The target is the ferrous iron transporter FeoA-like domain-containing protein from the Terrabacteria group.

Target sequence: MIINDEGGIHMTLDQAKRGQRLYIASITGDTVRAQAIRFGIFEGSEIHCAEKLPAGPIVISKGKQEIAIGRRLAENIEVQPA

Starting minibinder sequence: PSIEEQFREFARERWGELSPDGQRLVESFLEAFGGAAMDFDVIFRMNRPPAAKAELLRLLREFREAVERANQ

All structures and outcomes here are computed predictions, with no binding measured.

## Trial 1: R64P

What does R64P, a proline in the binder's third helix, do?

Result: The change is predicted to weaken binding, so the starting design remains the baseline. Binder R64 forms a salt bridge with target E51, while the variant has no reliable bound arrangement. Proline removes the charge and probably distorts the helix.

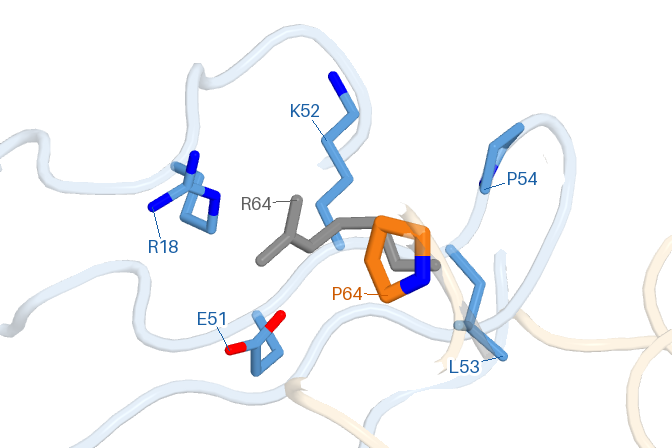
R64P on the earlier pose, with the old side chain gray, the new one orange, and target residues including R18, E51 and P54 blue. Here and below, any dashes link polar atoms that lie close in one sampled model; the text follows the consensus of the predictions, so the two can differ.

## Trial 2: F40R

How does F40R, which puts a charge in a binder loop, fare?

Result: It is predicted to weaken binding and is dropped. Binder F40 rests on a largely nonpolar patch that includes target F39, I69 and L73. With arginine, likely a poor match for that surface, the binder cannot be placed with confidence.

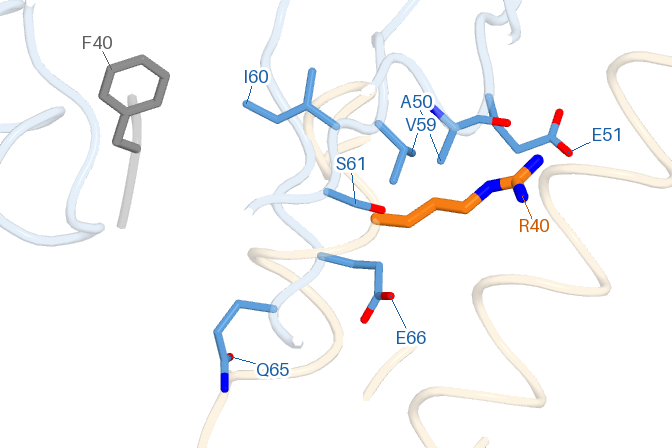
F40R laid onto the earlier pose, with target E51, V59 and E66.

## Trial 3: D41W

What happens when D41W swaps the neighboring aspartate for tryptophan?

Result: The swap is predicted to strengthen binding and joins the baseline. Aspartate only grazes target F39, whereas tryptophan lies against target Q35, A36, I69, L73 and I77, plausibly covering nonpolar surface. Binder K53 also gains a hydrogen bond to the backbone of target K64.

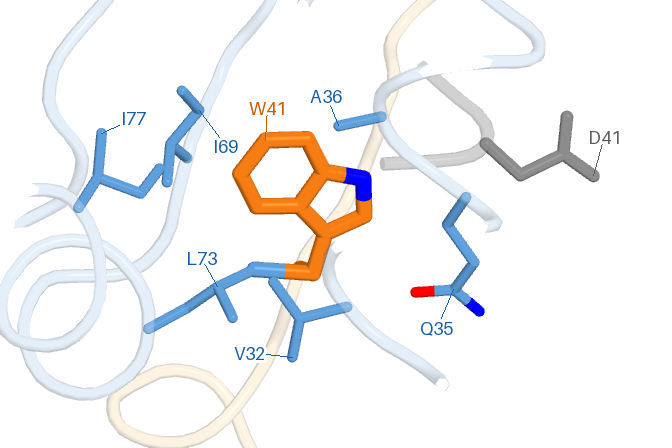
D41W on the new pose, with target Q35, A36, I69, L73 and I77.

## Trial 4: L60G

What follows when L60G removes a side chain from the binder's third helix?

Result: Glycine is predicted to weaken binding sharply, so leucine stays. Binder L60 sits against target L53, and without it no dependable pose emerges. Both the lost hydrophobic contact and a more flexible helix could contribute.

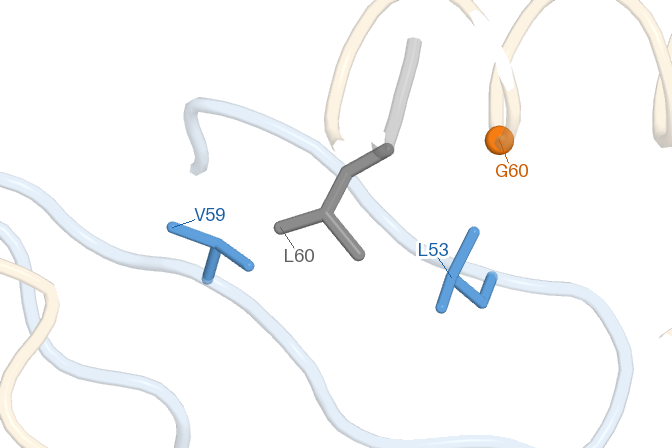
L60G beside target L53 and V59.

## Trial 5: R48A

Does trimming a binder loop arginine with R48A matter?

Result: R48A is predicted to strengthen binding and is carried forward. Neither residue keeps a steady contact with the target. Elsewhere, binder F44 gains target A68, while binder D39, W41 and L57 lose target R72, Q35 and E66, respectively. These shifts do not clearly explain the gain.

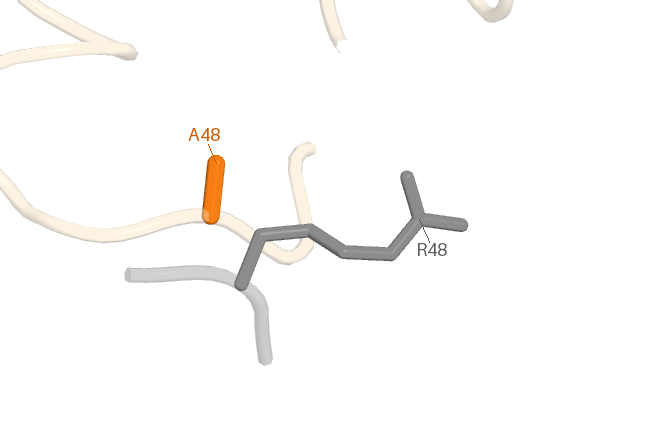
R48A, with no target residue close enough to draw.

## Trial 6: F33V

How does the smaller side chain of F33V do in the binder's second helix?

Result: Valine is predicted to weaken binding and is set aside. The phenylalanine ring spans target P57, A68 and I69, but valine only brushes P57. It appears too short for this surface.

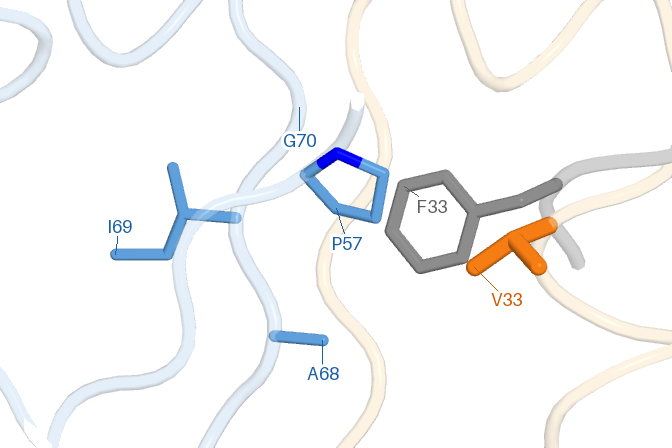
F33V with target P57, A68 and I69.

## Trial 7: L57W

What does the added bulk of L57W do in the binder's third helix?

Result: Leucine stays, as tryptophan is predicted to weaken binding greatly. It keeps leucine's contact with target V59 and adds target A50, E51 and E66. However, binder F29, F33 and I43 lose target A68, I69 and Q35, respectively, suggesting that the ring disturbs the fit elsewhere.

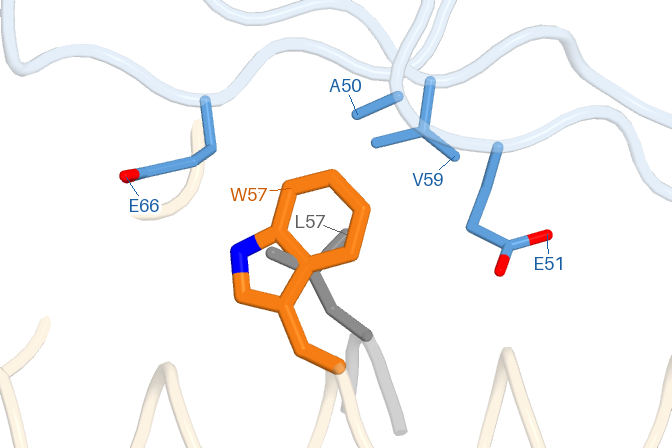
L57W with target A50, E51, V59 and E66.

## Trial 8: M46N

What if M46N places a polar residue just after the binder's strand?

Result: This is predicted to weaken binding severely and is not kept. Methionine lies against target V59 and E66, and its backbone hydrogen-bonds to that of E66. Asparagine merely skims target Q65, and the binder shifts. The longer, nonpolar side chain may hold the backbone pairing in place.

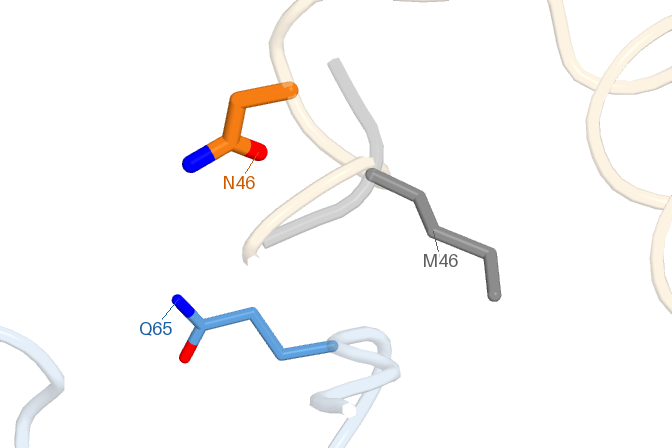
M46N on the new pose, with target Q65.

## Trial 9: W41S

What happens when W41S shrinks the binder's loop tryptophan to serine?

Result: Predicted binding is about the same, and the baseline keeps W41. In this baseline, tryptophan rests on target R72 and L73, which serine hardly reaches. The gain in trial 3 may therefore owe more to removing aspartate, or the ring may matter less now that its contacts have moved.

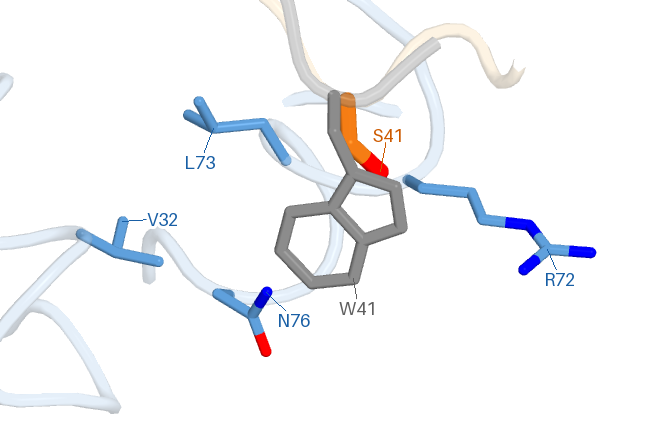
W41S with target R72 and L73.

## Trial 10: L60E

How does a negative charge, L60E, fare in the binder's third helix?

Result: Glutamate is predicted to weaken binding markedly and is discarded. Leucine's contact with target L53 gives way to an uncertain pose. A carboxylate is probably a poor partner for that hydrophobic side chain.

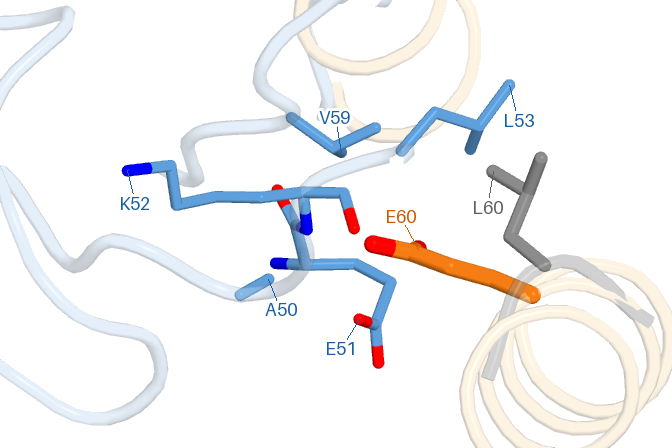
L60E laid onto the earlier pose, with target E51, L53 and V59.

## Trial 11: E4I

What comes of E4I, a nonpolar replacement in the binder's first helix?

Result: Isoleucine is predicted to strengthen binding and enters the baseline. Glutamate has no lasting target contact, while isoleucine settles against target P57, whose ring likely suits a nonpolar partner. Binder R45 also gains a hydrogen bond to target Q65.

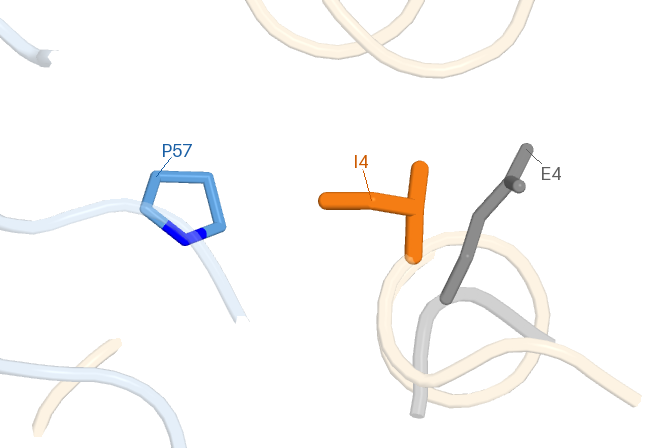
E4I beside target P57.

## Trial 12: R45Y

Does R45Y, on the binder's strand, make a difference?

Result: Binding is predicted to hold roughly steady, and R45 stays. Both residues contact target F39 and I67 and hydrogen-bond to target Q65, which may explain the tie. Arginine's bonds to the backbone of target R38 and F39 disappear at little apparent cost, as does binder I43's packing with target I67 and I69.

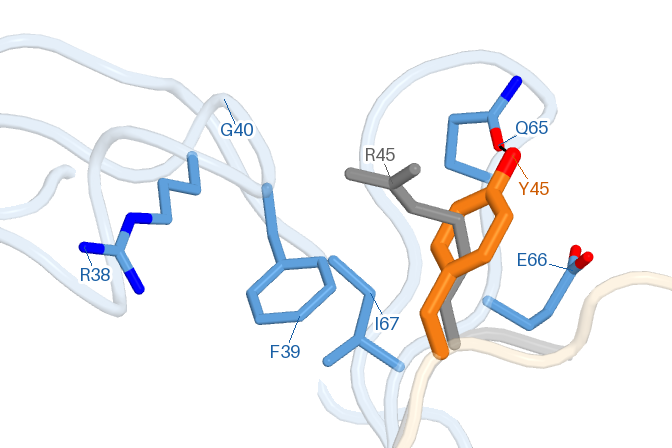
R45Y with target R38, F39, Q65 and I67.

## Trial 13: F40Y

What does adding a hydroxyl with F40Y do in the binder's loop?

Result: The change leaves predicted binding much as it was and is not adopted. By now, binder F40 leans on target R72 and makes backbone hydrogen bonds with target R72 and L73. Tyrosine holds no stable contact, so the contacts do not explain the tie.

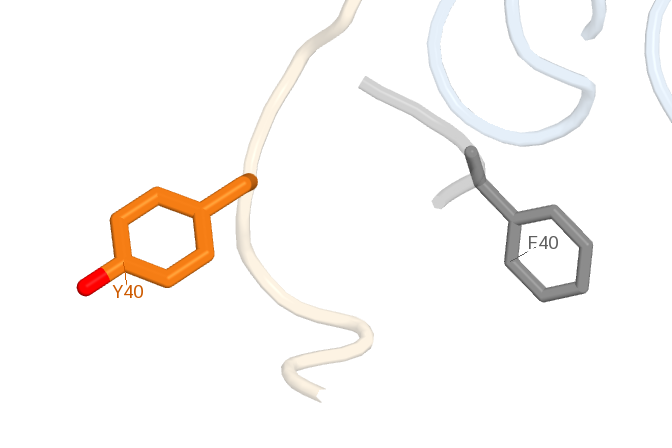
F40Y on the new pose, with no target residue close enough to draw.

## Trial 14: R64N

How does a short, neutral side chain, R64N, do in the binder's third helix?

Result: Asparagine is predicted to weaken binding, so arginine remains. It hydrogen-bonds to target E51 and the backbone of target K52, but gives up the salt bridge to E51. Together with R64P, this suggests that the bridge is worth having despite the like charge of nearby target R18.

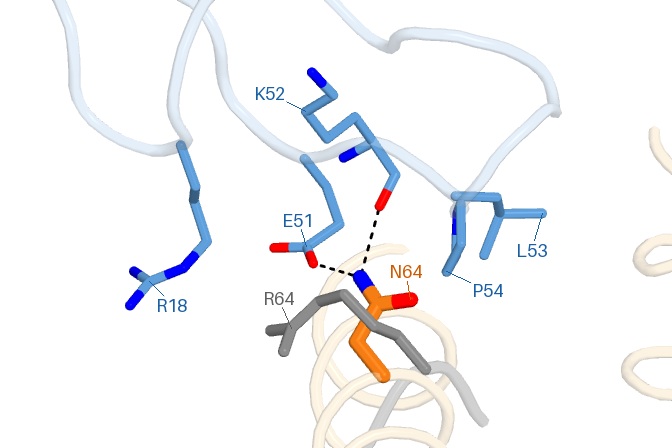
R64N with target R18, E51 and K52.

## Trial 15: K53E

What if K53E reverses a charge in the same binder helix?

Result: The reversal is predicted to weaken binding and is dropped. Lysine forms a salt bridge with target E66 and a hydrogen bond to the backbone of target K64. Glutamate makes neither and scarcely meets E66, which probably repels it.

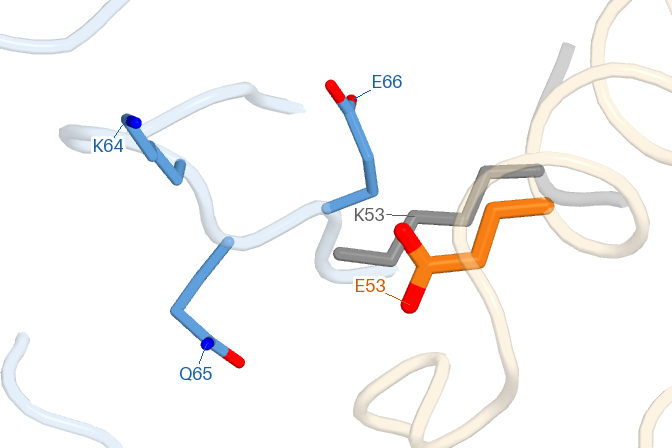
K53E with target K64 and E66.

## Trial 16: L60Y

How does an aromatic ring, L60Y, fare in the binder's third helix?

Result: Tyrosine is predicted to weaken binding substantially, and L60 stays. The new side chain reaches beyond target L53 to E51, K52 and V59, and hydrogen-bonds to the backbone of target P57. Meanwhile, binder F40 loses its backbone bond to target R72, and binder R45 loses target I67. Given the glycine and glutamate results, this site seems to select for both size and hydrophobicity.

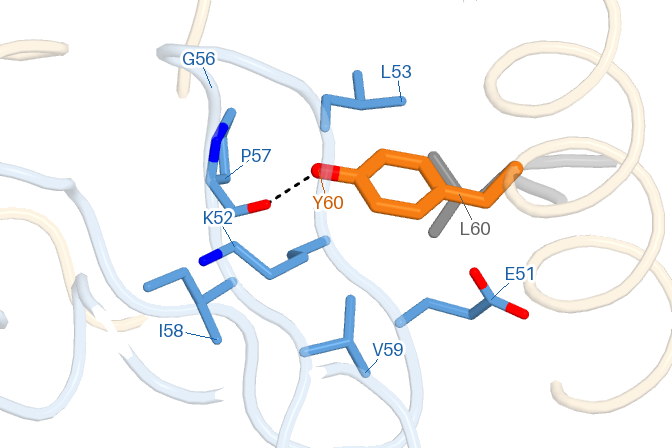
L60Y with target E51, K52, L53, P57 and V59.

## Trial 17: I43E

What does I43E, an acid on the binder's strand, do?

Result: It is predicted to weaken binding and is left out. Isoleucine touches target F39, I67, I69 and L73, while glutamate retains only F39 and I67. Binder F40 also loses its backbone bonds to target R72 and L73. Burying a charge in this nonpolar patch is probably costly.

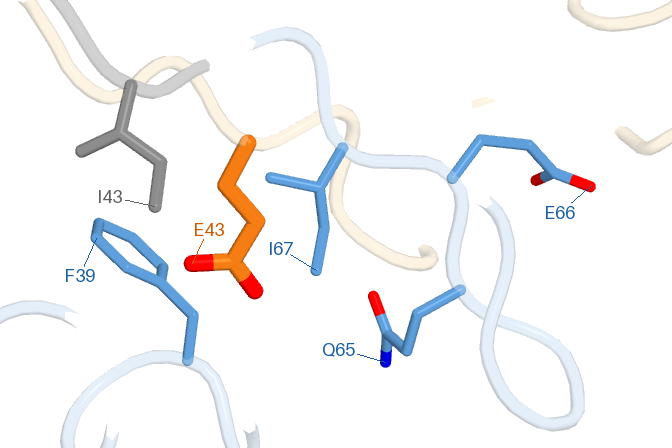
I43E on the new pose, with target F39 and I67.

## Trial 18: D39P

What happens when D39P puts proline in a binder loop?

Result: Proline is predicted to strengthen binding and becomes part of the baseline. Both residues only graze target G70, and binder R45 loses its hydrogen bond to target Q65, so the contacts offer no explanation. Proline may stiffen the loop in a useful shape.

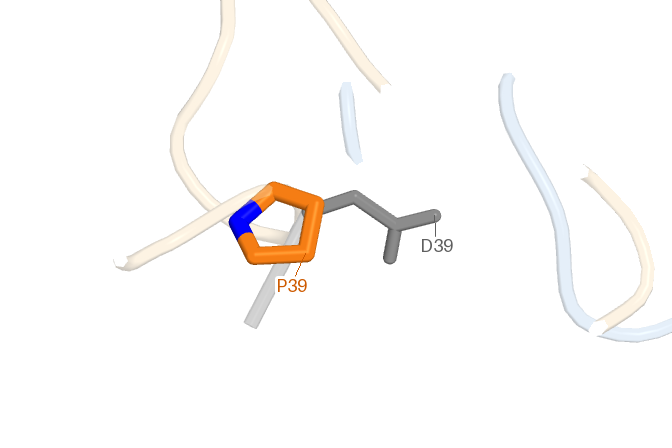
D39P, with no target residue close enough to draw.

## The best design

The best design carries D41W, R48A, E4I and D39P, and is predicted to bind far more strongly than the start, with a confidently modelled interface.

Final sequence: PSIIEQFREFARERWGELSPDGQRLVESFLEAFGGAAMPFWVIFRMNAPPAAKAELLRLLREFREAVERANQ

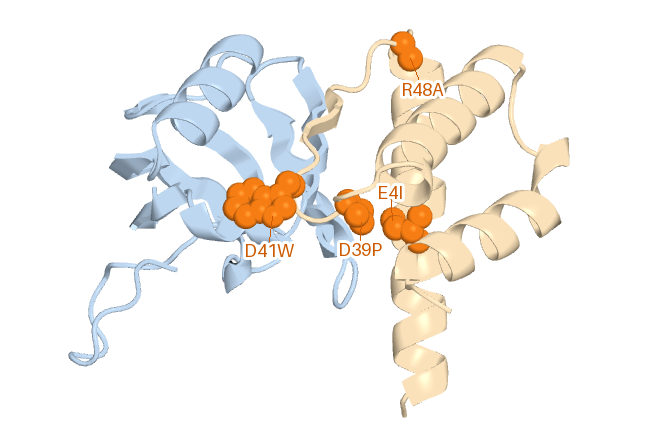
The final complex, with the target pale blue, the binder pale orange and side chains that differ from the start as orange spheres.

## What this target wants

The predictions favor a binder that pairs its backbone with the target's: binder V42, F44 and M46 bond to target G70, A68 and E66, respectively. Nonpolar side chains surround this pairing, with binder I43 against target F39, I67, I69 and L73, binder M46 against target V59, and the ring of binder F33 over target P57 and A68. Binder I4 adds nonpolar contact with target P57.

On the binder's third helix, the predictions favor leucines at 57 and 60, facing target V59 and L53, and positive charges at 53 and 64, facing target E66 and E51. In the binder's loops they prefer proline at 39 and alanine at 48, for reasons the contacts leave open. There is latitude at binder positions 40 (phenylalanine or tyrosine), 41 (tryptophan or serine) and 45 (arginine or tyrosine).

The binder changes they disfavor are arginine at 40, glutamate at 43, 53 or 60, asparagine at 46, loss of the arginine at 64, and small side chains at 33 or 60. Large rings at 57 or 60 are also best avoided: they touch more of the target locally, yet are predicted to weaken binding greatly.